# Fitting an antibody Fv to a Cytophagales methyltransferase

The antibody Fv studied here covers a mostly helical surface of a type 11 methyltransferase from Cytophagales, where aliphatic and aromatic side chains lie between basic and acidic ones. All structures and binding effects described are computational predictions, not experimental measurements.

Target: MVEVFKTNISRNHQAERMVILLRKAFPVYQVNFDLEDCDKILRVKTRNIAVDPDNIIQIFTDYGFKCEVLADTVHEV

Starting Fv: VH: QVQLVQSGAEVKKPGASVKVSCKASGYTFDDYILHWVRQAPGQGLEWMGWISPNLDQINFAQIFQGRVTLTRDTSISTAYMDLNRLKSDDTAVYYCARGLGESIPLHPHVMAVWGAGTTVTVSS VL: DIQMTQSPSSLSASVGDRVTITCQASQDIRKRLNWYQQQPGKAPKLLIYDASSLHTGVPSRFSGSGSGTDFTFTISSLQPEDIGTYYCQQYRSGITFGGGTKLEIK

A model of the two together, with the target as the first chain:
């Protein structure tokens, strides 16, 4: 499964720290940022486990960032 | 052991400013959110704001917007809270507190470690 | 802002009694609620986080339950050292403390 999130992460060191937090919270998730995208995209991939977006969003808001699901959107390449 | 050591008591006049320090030891200062919480005499706890040193993020309670400034000096593991335009009802004990967690904290708003508090008295 | 209504504001109980304190949130906070104890003249101390998780070193006579808007804190058998004021704190949206519950021993 793949879930895609819009964020307001703007700097590389912020993204690196958030990846560390997300991997600690969800060890089975594959996570990466695309900060070149205007939406500052986070991609979360799992093999067979459903992603609960609320738990991911909460980690962002805990650290003062915005995060929302991009459901039913065309992912730009 | 994790410790938060706060600066000493302050006596101020209305209209002045105060700067309270919170020096951390026993952990990696930059990795943890620090909170500021105050308590007026005989009153409950009132959250003021938090700072994340390594993420450069700060958040304030709405009632303190424009009056409170949170800063840090990572070279000495110290956080600061500045409150300006002091009024008599700003008389309180001011605490700093650190979030719960190991080296990568996942519970930053669970205030597990507290300073002893700094008494600020505002009187004419 | 999420308001926290804590009840009762004070109570008096005997050693060995079961003590119950409640907090009600003005909107759904899921389980993002913590409980603190403040003894006279001391800084607050974390007891329970995320509604029901007991912090390390806290005696098992302390417990918490609830989710959504209604939360309960319990001391199963009151001890003399449990005097003080108890606060709930939400962190779902911003951070708000309850008004506190002052606990005295008869």
């Amino acid at each position: 499964m793949v879930e895609v999130f819009k964020t307001n992460i703007s700097r590389n060191h912020q993204a690196e720290r958030m990846v560390i937090l997300l991997r600690k919270a969800f060890p089975v998730y594959q996570v990466n940022f695309d900060l070149e995208d205007c939406d500052k995209i986070l991609r979360v991939k799992t093999r067979n486990i459903a992603v609960d977006p609320d738990n991911i969003i909460q980690i962002f808001t805990d650290y003062g960032f915005k995060c929302e699901v991009l459901a039913d959107t065309v992912h730009e390449v | 052991q994790v410790q938060l050591v706060q600066s000493g008591a302050e006596v101020k006049k209305p209209g002045a400013s105060v700067k309270v320090s919170c020096k951390a030891s026993g952990y990696t200062f930059d990795d943890y959110i620090l909170h500021w919480v105050r308590q007026a005499p005989g009153q409950g706890l009132e959250w003021m704001g938090w700072i994340s040193p390594n993420l450069d993020q700060i958040n304030f309670a709405q009632i303190f917007q424009g009056r409170v400034t949170l800063t840090r000096d990572t070279s000495i593991s110290t956080a600061y809270m500045d409150l300006n335009r002091l009024k008599s009802d700003d008389t309180a004990v001011y605490y700093c507190a650190r979030g719960l967690g190991e080296s990568i904290p996942l519970h930053p708003h669970v205030m597990a470690v507290w300073g002893a508090g700094t008494t600020v008295t505002v009187s004419s | 802002d999420i308001q926290m209504t804590q009840s009762p504001s004070s109570l008096s109980a005997s050693v060995g009694d079961r003590v119950t304190i409640t907090c009600q949130a003005s909107q759904d906070i899921r389980k993002r609620l913590n409980w603190y104890q403040q003894q006279p003249g001391k800084a607050p101390k974390l007891l329970i986080y995320d509604a029901s998780s007991l912090h390390t070193g806290v005696p098992s006579r302390f417990s918490g339950s609830g989710s959504g808007t209604d939360f309960t804190f319990t001391i199963s058998s009151l001890q003399p050292e449990d005097i003080g004021t108890y606060y709930c704190q939400q962190y779902r949206s911003g951070i708000t403390f309850g008004g506190g519950t002052k606990l005295e021993i008869k």

Numbering is sequential along each chain. Binder residues carry VH or VL; all others belong to the target. Each design is compared with the parent sequence, the best found so far.

## VH I33F/D56V/H109L

These changes, one in each heavy-chain CDR, are predicted to be damaging. VH Phe33 still meets Tyr63, but VH Val56 gives up a salt bridge to Arg11, and VH Leu109 loses a hydrogen bond to the Asp62 backbone. Either polar loss could be responsible.

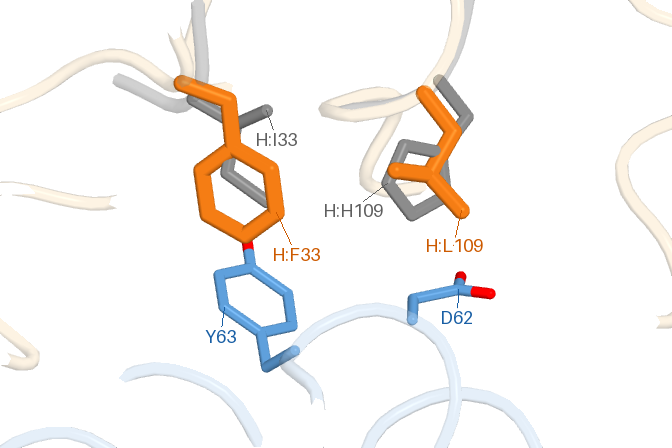
VH I33F/H109L near Asp62 and Tyr63, with old side chains gray, new ones orange and target residues blue. Here and below, any dashes link polar atoms that lie close in one sampled model; the text goes by what most predictions agree on, which may be fewer bonds.

## VH S52T/L55V/L106P

This design is much less likely to bind, by the model. In CDR-H2, VH Thr52 gains contact with Tyr63, but the shorter VH Val55 loses Gln14 and Tyr63. In CDR-H3, VH Pro106 keeps Ala25 while releasing Leu21 and Lys24. Reduced reach probably contributes.

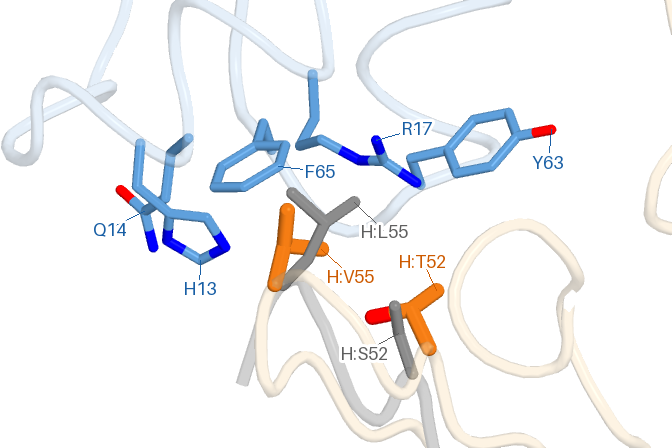
VH S52T/L55V with Gln14, Arg17, Tyr63 and Phe65.

## VH I104V

Trimming this CDR-H3 side chain is predicted to be tolerated. Valine still lies against Ile20, Leu21 and Lys24, although a backbone hydrogen bond to Lys24 disappears. With no clear gain, the parent sequence stays.

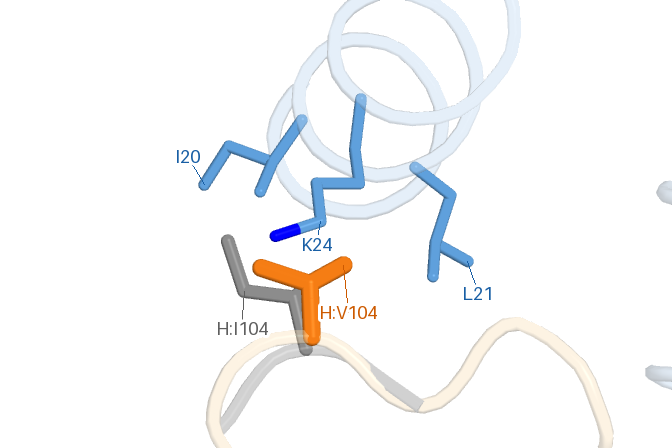
VH I104V beside Ile20, Leu21 and Lys24.

## VH D31G/P108L and VL Y91K

The model finds this combination less likely to bind. Glycine removes the CDR-H1 salt bridge to Arg17, while VH Leu108 retains Asp62 and Tyr63, and VL Lys91 remains peripheral. Other CDR-H3 contacts also rearrange, so the cause is not isolated.

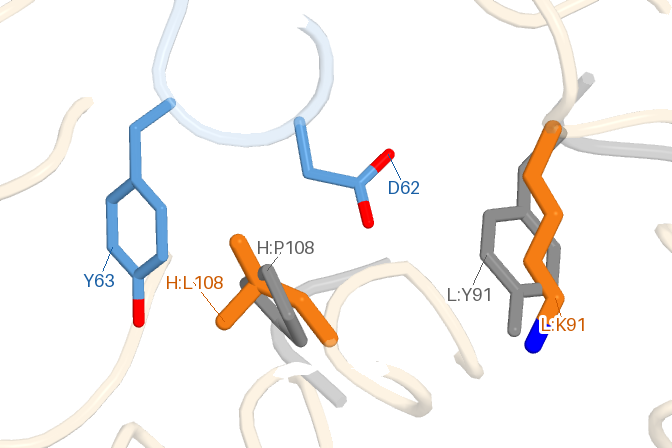
VH P108L and VL Y91K near Asp62 and Tyr63.

## VL R30W

Predicted binding is essentially unchanged by this CDR-L1 change. Tryptophan trades a salt bridge to Asp54 for packing against Gln58, apparently an even exchange, and is not adopted.

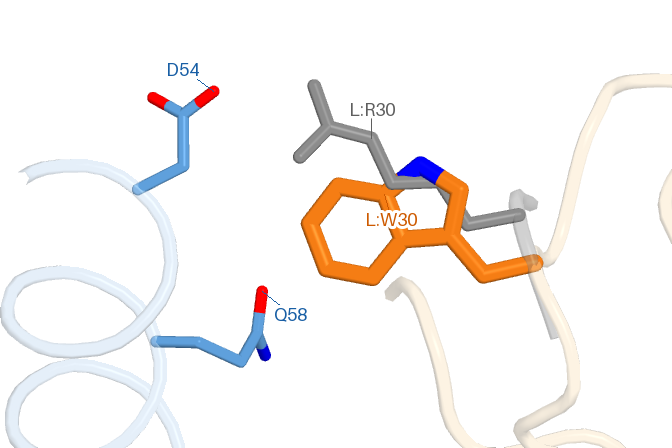
VL R30W with Asp54 and Gln58.

## VH L106E

Glutamate here is predicted to be damaging. The leucine rests against Leu21, Lys24 and Ala25, whereas its replacement finds no stable partner, and neighboring VH Ile104 and VH Pro105 also lose contacts. A carboxylate probably suits this largely nonpolar patch poorly.

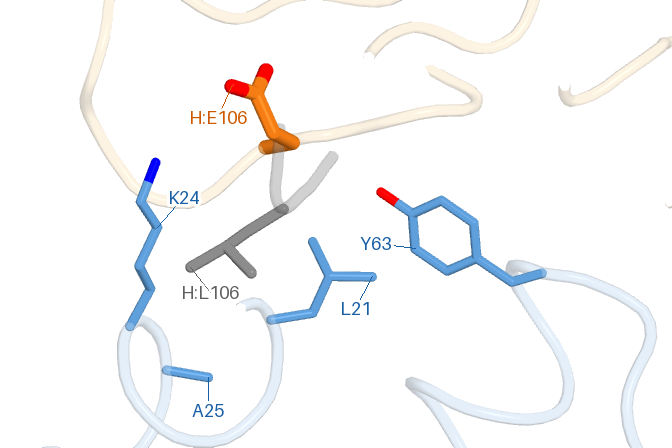
VH L106E with Leu21, Lys24, Ala25 and Tyr63.

## VL Y91D

This CDR-L3 change is predicted to be advantageous and enters the parent sequence. Both side chains merely graze Gln58 and Asp62, so direct contacts do not explain it. The effect may be indirect: VL Arg92 gains a salt bridge to Asp54, and CDR-H3 gains packing on Ala25 and Ile59, although VH Ile104 leaves Ile20 and Leu21.

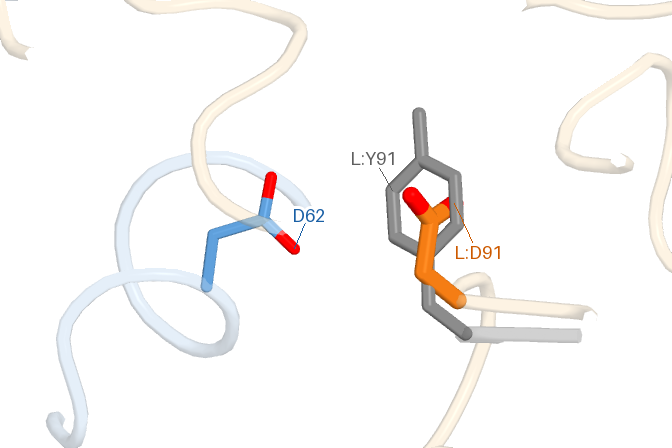
VL Y91D near Asp62.

## VH W50L

With leucine at this CDR-H2 position, the model makes binding less likely. Tryptophan covers Tyr63 and Gly64; leucine holds neither. Losing the broad indole surface without compensation is the probable cost.

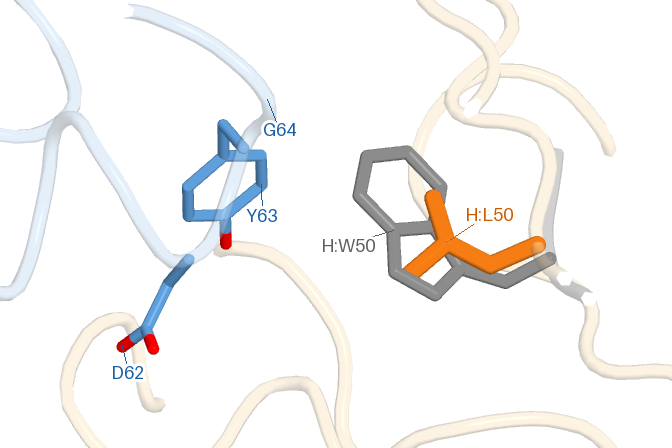
VH W50L with Asp62, Tyr63 and Gly64.

## VH P105H/H109K and VL R30N

Together these changes are predicted to be damaging. VH Lys109 replaces a hydrogen bond to Asp62 with a salt bridge, but VH His105 abandons Leu21, Lys24 and Ala25, and VL Asn30 loses salt bridges to Asp52 and Asp54. The new charge pair seems insufficient compensation.

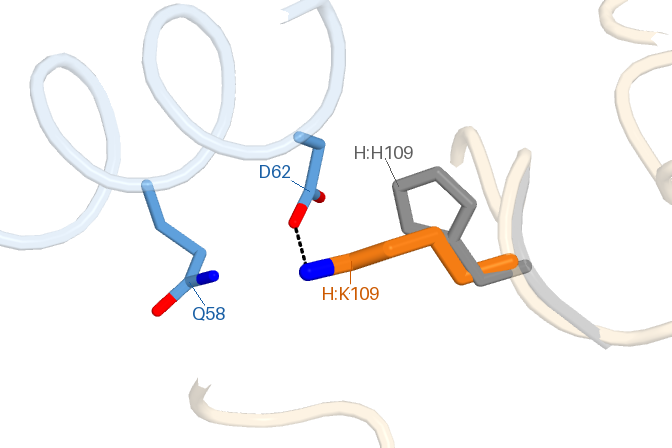
VH H109K beside Gln58 and Asp62.

## VH L55I/P105Y and VL R30H

The prediction for this design is severely damaging. The model cannot place the Fv reliably, so the new contacts are unknown. All the replaced residues touch the target in the parent sequence, with VH Leu55 spanning Gln14, Arg17, Met18, Tyr63 and Phe65.

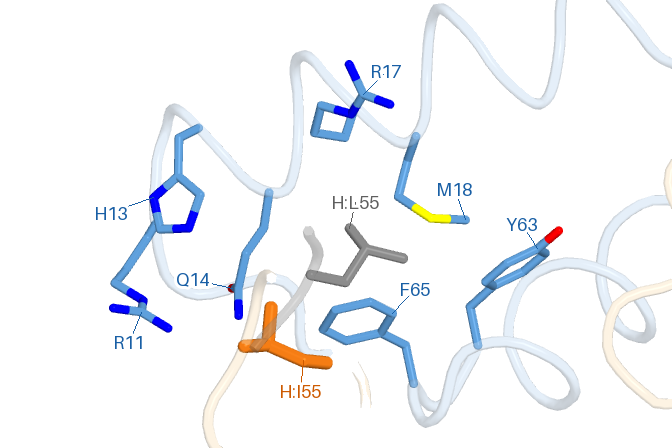
VH L55I, laid onto the parent sequence's pose, near Gln14, Arg17, Met18, Tyr63 and Phe65.

## VH P108I

Isoleucine in this CDR-H3 position is predicted to be tolerated, but is not carried forward. It lies against Asp62 and Tyr63 as proline does, suggesting that the ring itself is dispensable.

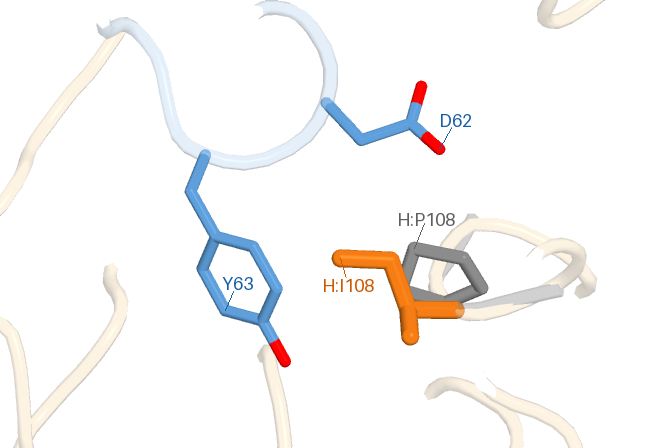
VH P108I beside Asp62 and Tyr63.

## VH D31E/N54Y/E102L

This design is more likely to bind, by the model, and becomes the parent sequence. Where asparagine only brushes the target, VH Tyr54 packs against Arg17 and Leu21 and makes a backbone hydrogen bond to Arg17. In CDR-H3, VH Leu102 surrenders a salt bridge to Arg17, keeps Leu21 and adds Lys24. VH Glu31 makes no lasting contact. Better burial around Leu21 is a plausible explanation, though no change is tested alone.

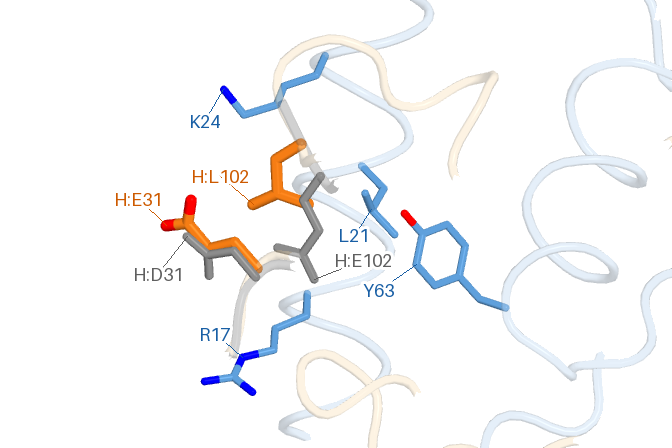
VH D31E/E102L with Arg17, Leu21, Lys24 and Tyr63.

## VH Y54T/L106W and VL R32I

Modelled binding becomes far less likely, and no dependable pose emerges. The changes remove the tyrosine against Arg17 and Leu21, add bulk beside Ala25 and Ile59, and eliminate a CDR-L1 salt bridge to Asp62. Any of these could contribute.

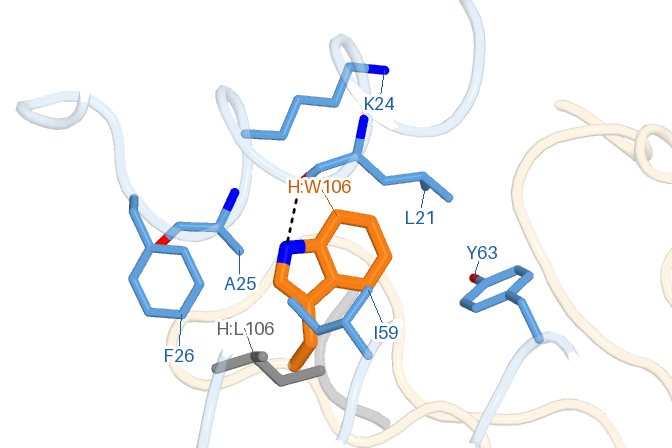
VH L106W with Leu21, Ala25, Phe26 and Ile59.

## VH L55R

Arginine at this position is predicted to be damaging. Leucine nestles among Gln14, Arg17, Tyr63 and Phe65, but arginine retains only Phe65. A long, positive side chain probably fits poorly between the aromatic rings and Arg17.

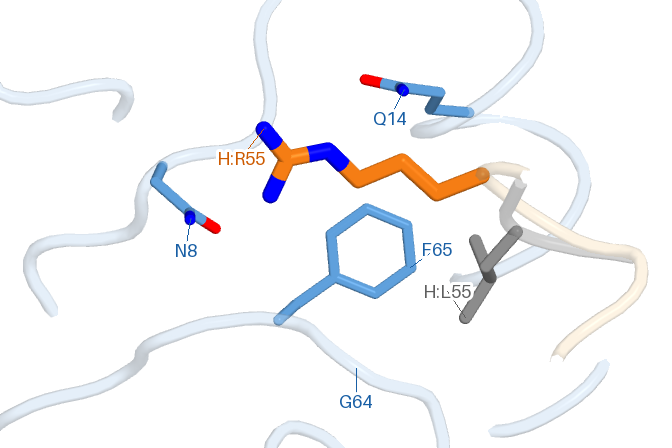
VH L55R near Gln14, Gly64 and Phe65, with the old binder laid onto the new pose.

## VH W50V/L106F/H109N

The model treats this combination as tolerated, and the parent sequence stands. VH Val50 loses Tyr63 and Gly64, VH Phe106 keeps Ala25 but not Ile59, and VH Asn109 preserves the hydrogen bond to Asp62. New packing of VH Leu55 against Met18 and Leu21 may offset the missing tryptophan.

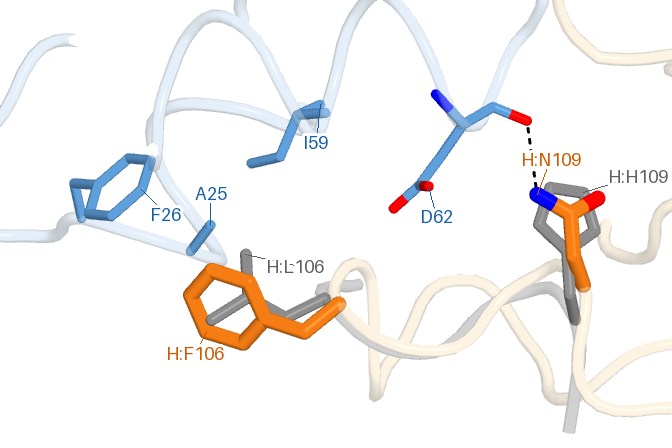
VH L106F/H109N with Ala25, Phe26, Ile59 and Asp62.

## VH L106K/A112D and VL R92K

These changes are predicted to be advantageous, and all are kept. VH Lys106 retains Ala25 and exchanges Ile59 for Phe26; unlike glutamate, lysine may be long enough to pack while leaving its charge exposed. VL Lys92 keeps hydrogen bonding to Gln58 but loses the Asp54 salt bridge, and VH Asp112 stays off the target. The contacts do not show which change helps.

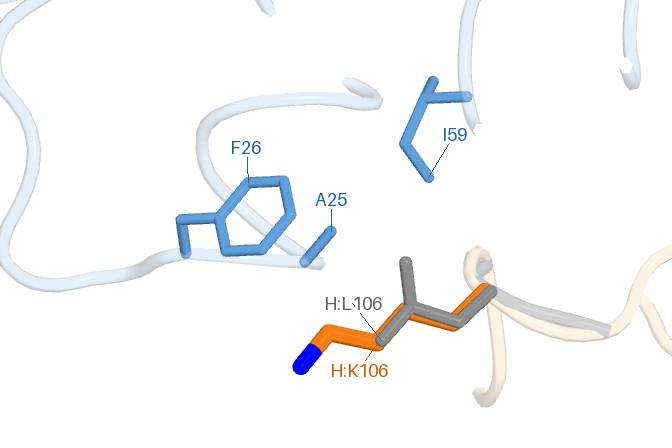
VH L106K beside Ala25, Phe26 and Ile59.

## VH I33V/L55H and VL K92F

By the model, this design is less likely to bind. VH Val33 maintains contact with Tyr63, but VH His55 touches only Gly64 and Phe65, and VL Phe92 loses the side-chain hydrogen bond to Gln58. Losing the leucine's broad packing is again a likely contributor.

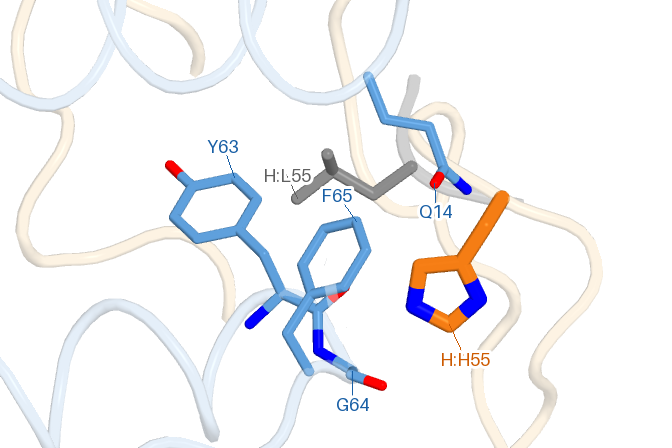
VH L55H near Gln14, Tyr63, Gly64 and Phe65, with the old binder laid onto the new pose.

## VH P105E/P108N and VL R30Y

This set is predicted to be strongly damaging. VH Glu105 leaves Lys24 and Ala25, VH Asn108 loses Tyr63 and scarcely reaches Asp62, and VL Tyr30 drops a hydrogen bond to Asn55. The Fv also shifts, perhaps because replacing both prolines with polar residues loosens CDR-H3.

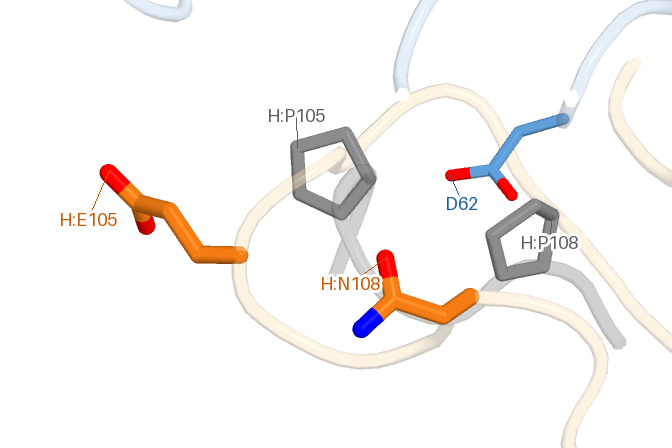
VH P105E/P108N near Asp62, with the old binder laid onto the new pose.

## VH D31E/N54Y/E102L/L106K/A112D and VL Y91D/R92K

These accumulated changes give the best design overall. Its interface is confidently modelled, and it is predicted to be far more likely to bind than the starting Fv.

Final Fv: VH: QVQLVQSGAEVKKPGASVKVSCKASGYTFDEYILHWVRQAPGQGLEWMGWISPYLDQINFAQIFQGRVTLTRDTSISTAYMDLNRLKSDDTAVYYCARGLGLSIPKHPHVMDVWGAGTTVTVSS VL: DIQMTQSPSSLSASVGDRVTITCQASQDIRKRLNWYQQQPGKAPKLLIYDASSLHTGVPSRFSGSGSGTDFTFTISSLQPEDIGTYYCQQDKSGITFGGGTKLEIK

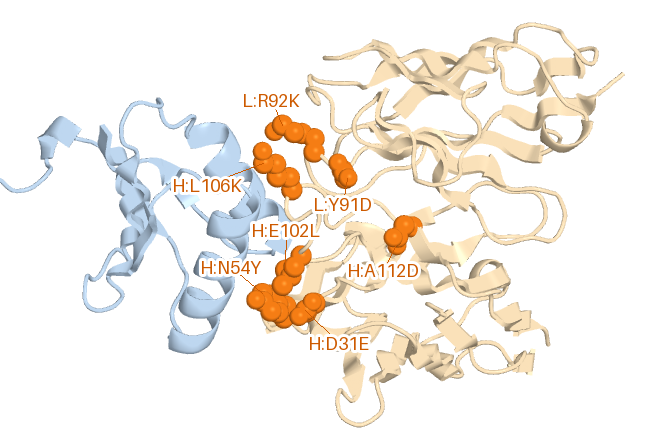
The final complex, with the target pale blue, the binder pale orange and changed side chains as orange spheres.

## What this target asks of a binder

The predictions favor nonpolar packing over Leu21, Tyr63 and Phe65. VH Leu55 appears central, since every design replacing it fares worse. Around it, the favored design places aromatic VH Trp50 and VH Tyr54 and aliphatic VH Ile33 and VH Leu102. VH Pro105 covers Lys24 and Ala25, VH position 108 accepts proline or isoleucine, and VH position 106 suits side chains with substantial hydrocarbon surface, such as leucine or lysine.

At the rim, the predictions favor polar partners: VH Asp56 for Arg11, VL Arg32 and VH His109 for Asp62, and VL Lys92 for Gln58. Aspartate is preferred to tyrosine at VL position 91 despite little direct contact. The model disfavors glutamate at VH position 106, shrinking VH Trp50 on its own, and combinations that replace VH Pro105 or strip away several polar contacts at the rim.